Side-chain changes in a minibinder for a DUF1801 protein

The target is a DUF1801 domain-containing protein from Pleomorphochaeta sp.

Target sequence: MEKKKISVQEYINNCRDEAKPWLEEIFKYIEKKYPSLESKILYSLPGYNFKNNYLIFGANKSYLSIHTRVLTLIDEGESYFHHINRGKGCIRIRYNQKDNMEPLKKYIDLIISNSE

Starting minibinder, 63 residues: GLYRRARRLRRRLRRELPAALPFIRKADEGRQPDTDEEQEAYDDYLRDYVEFLDTRAAIAAAQ

Predicted starting complex, target first:
């Protein structure tokens, strides 16, 4: 089976229903606030590549994952959210914790500001 | 140094790959993970893979 390439919009359109509103709002936020950034699929996940970092998102079964290269940003992210899980380079936010959307936008700003 | 770090990361990736393969295969087919565990295994693999690539790039830049 040959490898299938998809776009960020295709990823969002085809992702599970619970993740779709999160990804739509996140990418809309980034596109409006940071119009010079160009989204892409990176490491099989939608997001943004920077010279010394990345910001990519995964539509898991139960949670959205937010991945970044710089581990100190992962450490700082724990203070933005309540009741979160973390992986080895990501923060995990459960879809039913809707009050984390605005903190997530602020966390995204932190990552982007430390990536330019 | 960097060579030893790259060797350590390659060994770790080899150890981690079996648990990450279900996600990788599904992603290559344009599919999404069926369980949180599949994605979580990939999350760990991805972080180490990126570190390995960065270490290899640093070795190349030092040549």

All structures and binding outcomes described here are computed predictions, not measurements.

Trial 1 makes Asp36→Met/Leu53→Thr in the binder's second helix, and predicted affinity falls below that of the starting design. Asp36 hydrogen-bonds to target Ser62 and the backbone of Lys61 and Ser62, whereas methionine keeps only a contact with target Tyr63. Losing these bonds is the likely cost, although Thr53 also gives up a faint contact with target Tyr43. Neither mutation is kept.

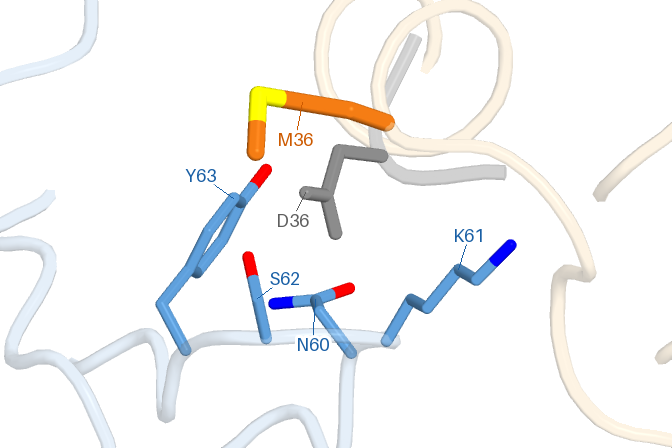
Asp36→Met, with the old side chain gray, the new one orange, and target Lys61, Ser62 and Tyr63 blue. These views use one predicted model apiece and draw its polar contacts as dashes; the discussion ignores those that don't recur across predictions.

Trial 2 introduces Gln39→His/Asp43→Glu in the same helix, giving a better predicted binder that becomes the current lead. Gln39 merely rests against target Asn60, while histidine hydrogen-bonds to both Asn60 and Ser65. Glu43 preserves the salt bridge to target Arg92 and, being one carbon longer, bonds to target Tyr63 in place of binder Glu40. Either mutation could account for the gain.

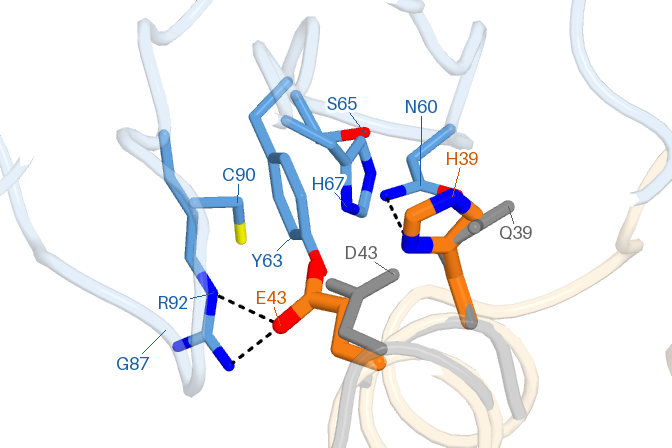
Gln39→His/Asp43→Glu with target Asn60, Tyr63, Ser65 and Arg92.

Trial 3, Asp28→Glu/Glu43→Trp, is strongly disfavored by the calculation. In the current lead, Asp28 of the first helix pairs with target Lys3, and Glu43 with target Arg92. The mutant cannot be placed reliably on the target. Since position 28 keeps its charge, the bulky, neutral tryptophan is the likelier cause.

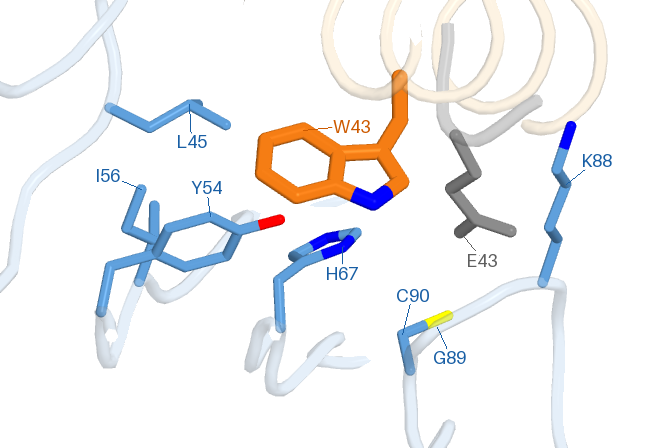
Glu43→Trp with target Leu45, His67 and Cys90.

Trial 4 combines Ala27→Arg/Asp34→His, in the first helix and the following loop, and predicted affinity is much lower. Arg27 lies more fully against target Ser44 than alanine does, while binder Asp28 loses its packing with target Lys3. Position 34 still only grazes target Arg16 and Lys61. These small shifts do not explain so large a fall, though added positive charge near basic target residues may contribute.

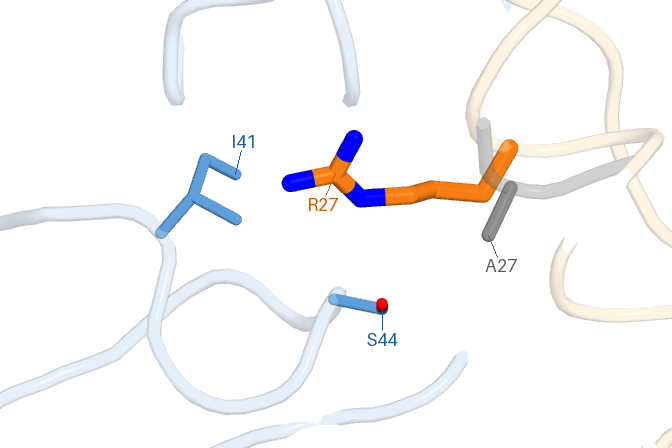
Ala27→Arg beside target Ile41 and Ser44.

Trial 5 tests Glu43→Arg/Asp54→Glu in the second helix, and the design is far inferior by the score. No dependable binding arrangement emerges. Glu54 retains the charge with which Asp54 pairs with target Arg69, but Arg43 puts a cation where an acid faced target Arg92. Repulsion there is a plausible explanation.

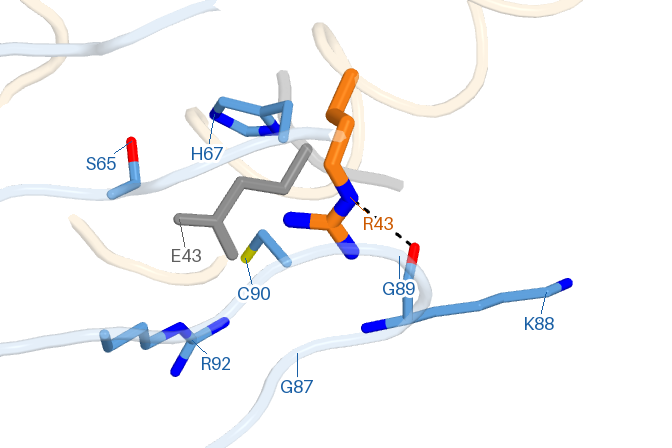
Glu43→Arg with target His67, Cys90 and Arg92.

Trial 6, Gln32→Met/Arg47→Ala, leaves predicted affinity about the same and is not carried forward. In the loop, Met32 trades a hydrogen bond to the backbone of target Tyr11 for packing that spans Tyr11, Asn14 and Cys15. In the second helix, Ala47 still touches target Lys88 but loses arginine's contacts with target Leu71 and the Arg69 backbone. The mutations may each be neutral, or they may cancel.

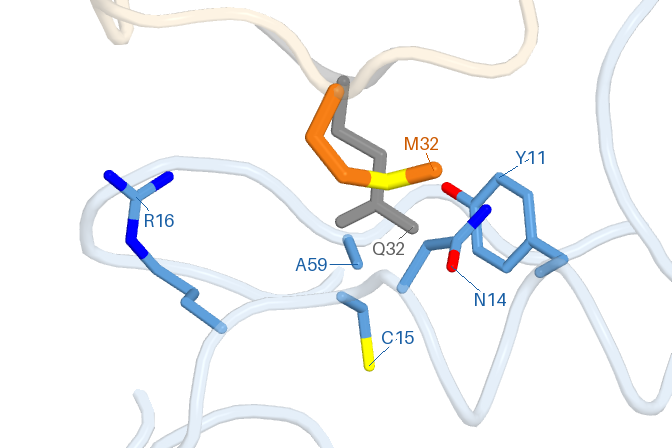
Gln32→Met beside target Tyr11, Asn14 and Cys15.

Trial 7 makes Glu29→Asp/Pro33→Gln and yields a poorer predicted binder. The shorter Asp29 loses a marginal contact with target Lys4. Gln33 keeps the backbone hydrogen bond to target Arg16, but neighboring Gln32 no longer lies against target Tyr11. Proline restricts backbone motion, so it may help hold this loop in shape.

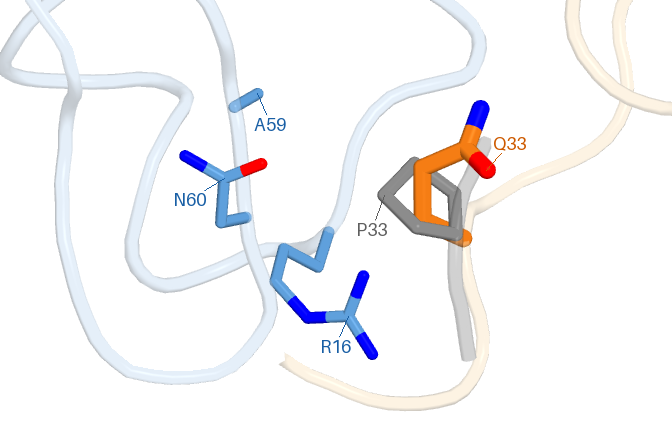
Pro33→Gln with target Arg16, Ala59 and Asn60.

In trial 8, Glu43→Arg/Asp48→Glu, predicted affinity falls sharply. The original acids form salt bridges with target Arg92 and Lys88, respectively, and the mutant complex is too uncertain for its contacts to be read. Arg43 has now fared badly alongside two different conservative mutations, which points to the charge reversal.

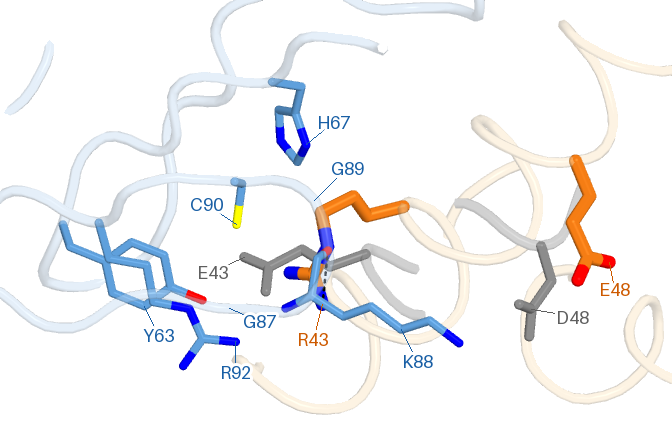
Glu43→Arg/Asp48→Glu with target Tyr63, Lys88 and Arg92.

Trial 9 introduces Ala27→Phe/Glu40→Leu, which the calculation strongly disfavors. Leucine cannot maintain the Glu40 salt bridge to target Arg92, and Phe27, for all its size, only brushes target Ser44. The binder loop also appears to shift, gaining hydrogen bonds to Ser44 while losing contacts with target Cys15 and Arg16. The lost charge pair, the loop shift or both may be responsible.

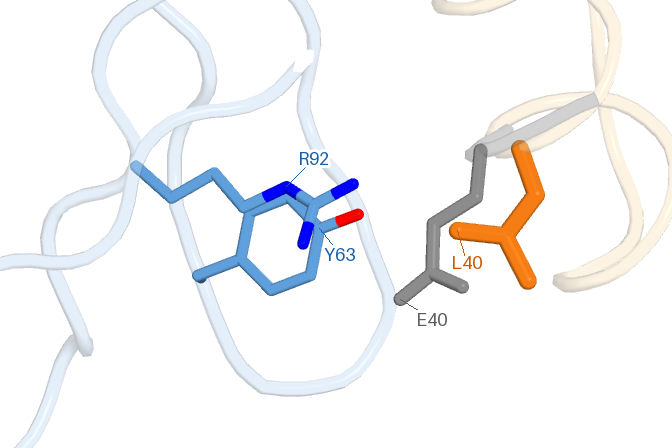
Glu40→Leu beside target Tyr63 and Arg92.

Trial 10 tests Gln32→Met/His39→Tyr. Predicted affinity rises, and this design becomes the current lead. Tyr39 lies across target Gly58, Asn60 and Ser65 and hydrogen-bonds to Ser65 and His67, so a ring with a polar tip seems to suit this surface. Met32 again covers target Tyr11, Asn14 and Cys15. Methionine brought no net gain in trial 6, which hints at tyrosine's contribution without isolating it.

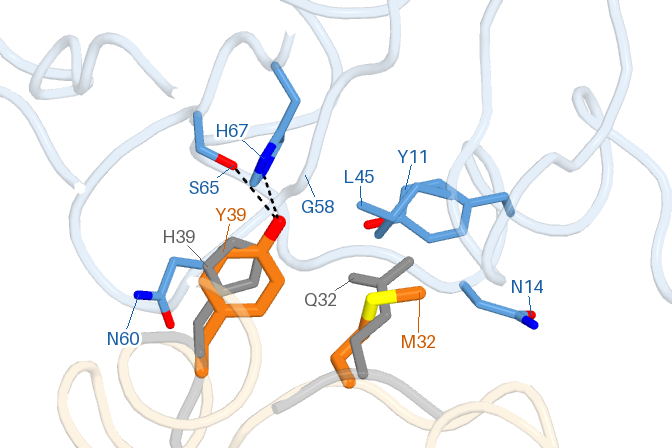
Gln32→Met/His39→Tyr with target Tyr11, Asn14, Asn60, Ser65 and His67.

Trial 11, Arg47→Glu/Glu51→Asp in the second helix, gives a much poorer predicted binder. Glu47 loses contact with target Arg69, Leu71 and Gly89, keeping only Lys88, and Asp51 loses a slight contact with target Leu71. Alanine at 47 shed similar contacts without a net penalty, so the trouble may lie in the added negative charge or the shortening at 51.

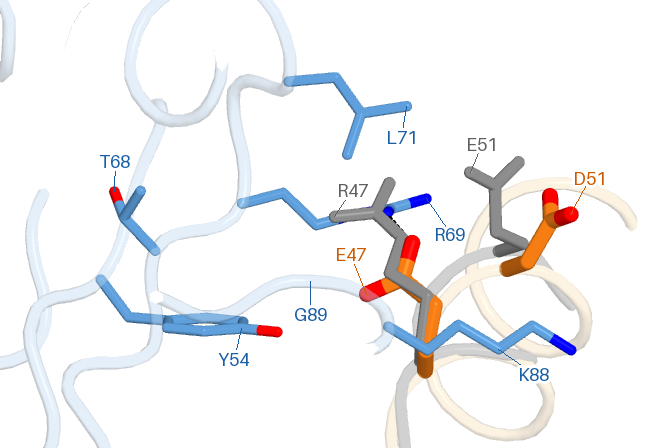
Arg47→Glu/Glu51→Asp with target Arg69, Leu71 and Lys88.

Trial 12 makes Pro33→Met/Glu43→Met and is far inferior by the score. The prediction finds no trustworthy placement for the binder. Methionine roughly matches glutamate in length but lacks the carboxylate that engages target Tyr63 and Arg92, suggesting that filling the space is insufficient. Removing the loop proline may add to the loss.

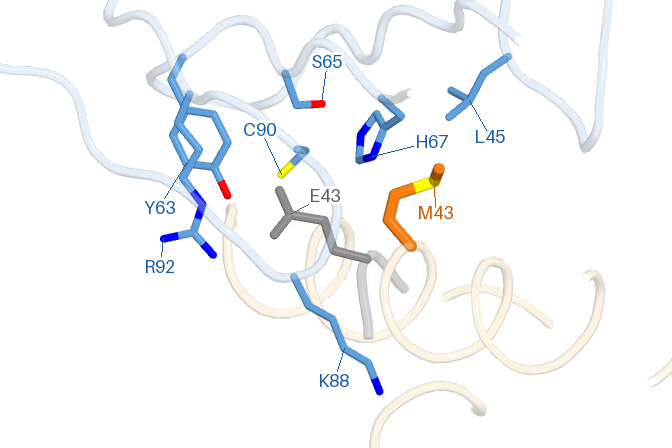
Glu43→Met with target Tyr63, Cys90 and Arg92.

Trial 13 combines Tyr39→Ser/Arg47→Ala. The design is superior by the score and takes over as the current lead. Ser39 gives up tyrosine's bonds to target Ser65 and His67 and bonds to Asn60 instead, while Ala47 touches only target Lys88. Elsewhere, binder Phe23, Glu43 and Val50 gain packing against target Leu45, Tyr63 and Arg69, respectively. Smaller side chains may let the helices settle more closely, though neither mutation can be credited alone.

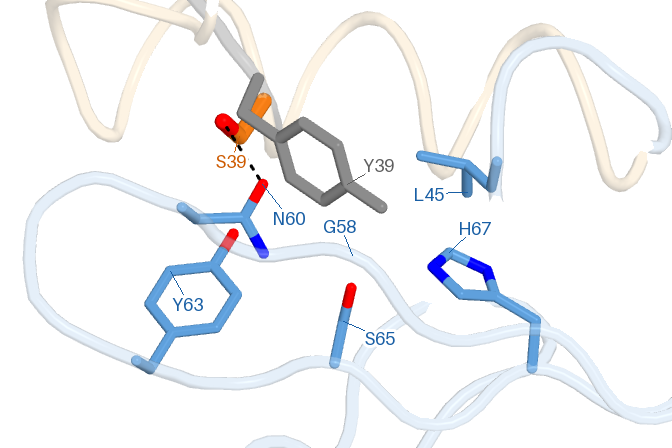
Tyr39→Ser with target Asn60, Ser65 and His67.

Trial 14 places Asp34→Tyr/Thr35→Glu in the loop, and predicted affinity is lower. Glu35 gains a salt bridge to target Lys61, which Tyr34, like the aspartate, scarcely reaches. However, binder Pro33 loses its backbone hydrogen bond to target Arg16. The new charge pair may not repay the disturbance to the loop.

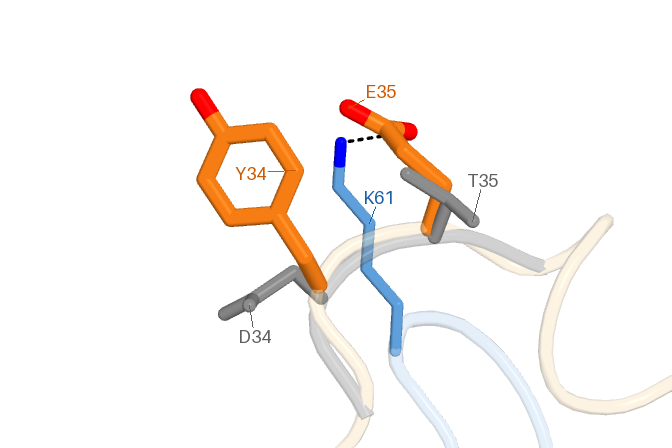
Asp34→Tyr/Thr35→Glu beside target Lys61.

Trial 15, Ala47→Arg/Asp48→Trp, is about level with the current lead by the score and is not adopted. Arg47 recovers its contacts with target Leu71 and the Arg69 backbone. Trp48 replaces a salt bridge to target Lys88 with packing against that lysine, and binder Val50 loses its packing with Arg69. These gains and losses may offset each other.

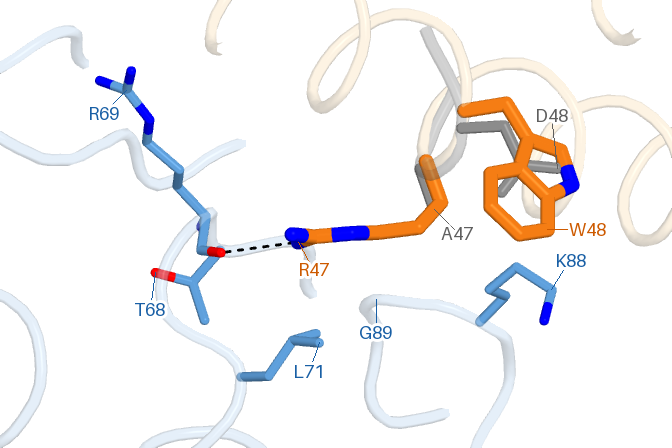
Ala47→Arg/Asp48→Trp with target Arg69, Leu71 and Lys88.

Trial 16 introduces Ala27→Leu/Asp54→Gln and is disfavored by the calculation. Neutral Gln54 still touches target Arg69 but cannot form the salt bridge. Leu27 settles against target Ser44, while binder Phe23 parts from target Leu45. The lost charge is a plausible cause, but so is bulk at 27, where arginine and phenylalanine also accompanied losses.

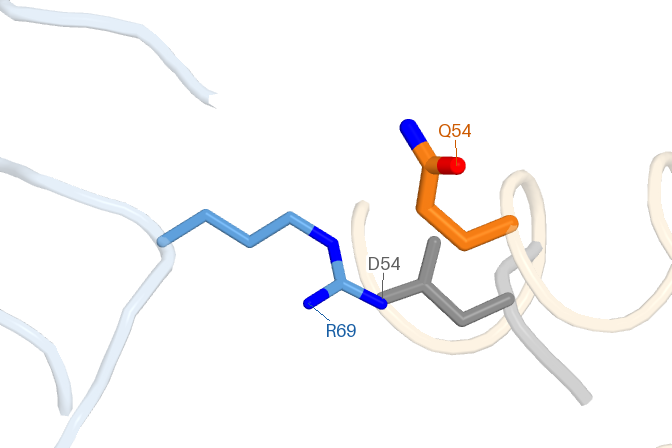
Asp54→Gln beside target Arg69.

In trial 17, Met32→Pro/Glu40→Gln, predicted affinity is essentially unchanged, and the current lead stands. Pro32 reduces methionine's broad packing to a glancing contact with target Asn14. Gln40 stays against target Arg92 without a salt bridge. Neither lost interaction appears essential, so the fall in trial 9 probably reflects more than the missing charge at 40.

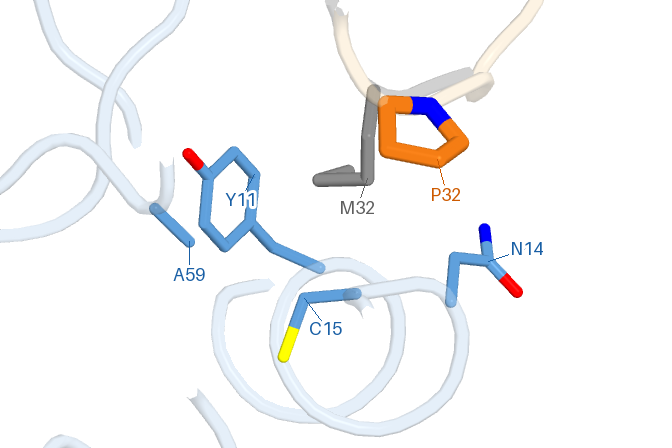
Met32→Pro with target Tyr11, Asn14 and Cys15.

Trial 18 tests Glu43→Trp/Leu46→Ile, and predicted affinity falls steeply. Ile46 keeps leucine's contact with target Tyr43. Binder Trp43 lies against target Leu45 and hydrogen-bonds to His67, but abandons Tyr63, Cys90 and Arg92. Binder Phe23, Gly30 and Ser39 also lose contacts. The indole's new interactions seem a poor substitute for those of the carboxylate.

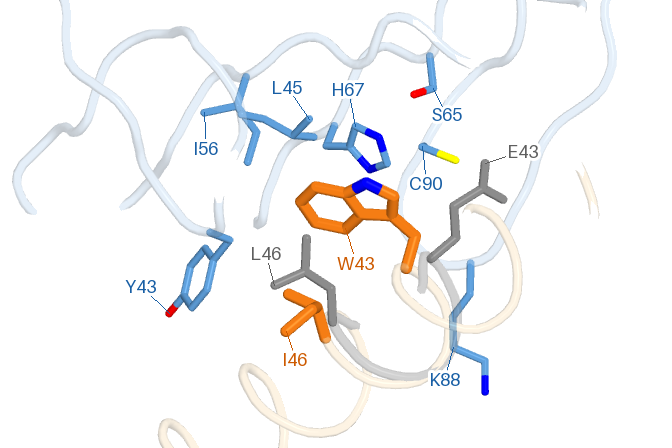
Glu43→Trp/Leu46→Ile with target Tyr43, Leu45 and His67.

The best design overall comes from trial 13. It carries Gln32→Met/Gln39→Ser/Asp43→Glu/Arg47→Ala, has a confidently modelled interface, and is a far better predicted binder than the starting design.

Final sequence: GLYRRARRLRRRLRRELPAALPFIRKADEGRMPDTDEESEAYEDYLADYVEFLDTRAAIAAAQ

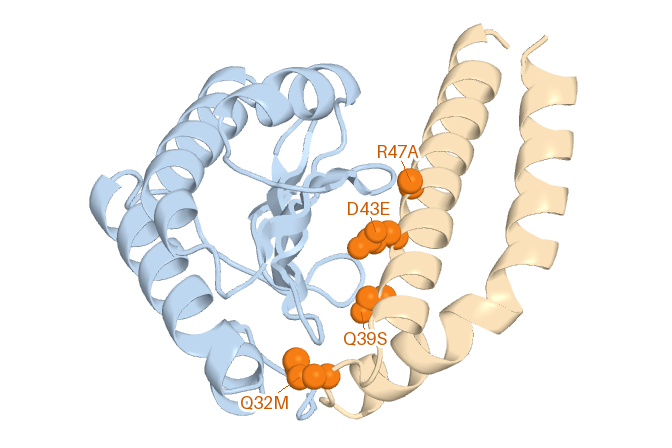
The final complex, with the target pale blue, the binder pale orange, and side chains that differ from the start as orange spheres.

The predictions favor a binder helix that presents acids to this target's basic and polar residues. The clearest preference is for glutamate at binder position 43, facing target Arg92 and Tyr63: every design with tryptophan, arginine or methionine there is a much poorer predicted binder. Because mutations always come in pairs, the evidence is weaker for Asp36 at target Ser62 and Asp54 at target Arg69, but both appear worth keeping. Binder Leu46, Tyr49 and Val50 supply hydrophobic packing around target Tyr43, although their importance is largely untested.

At binder position 39, the favored designs have a side chain that can hydrogen-bond near target Asn60 or Ser65, and serine paired with alanine at 47 does best. Positions 32 and 48 tolerate substantial change, and 40 accepts glutamine. The predictions also favor keeping Pro33 and its backbone bond to target Arg16. They argue against combinations that enlarge binder Ala27, replace Asp34 with an aromatic residue, put an acid at 47 or, above all, remove the acid at 43.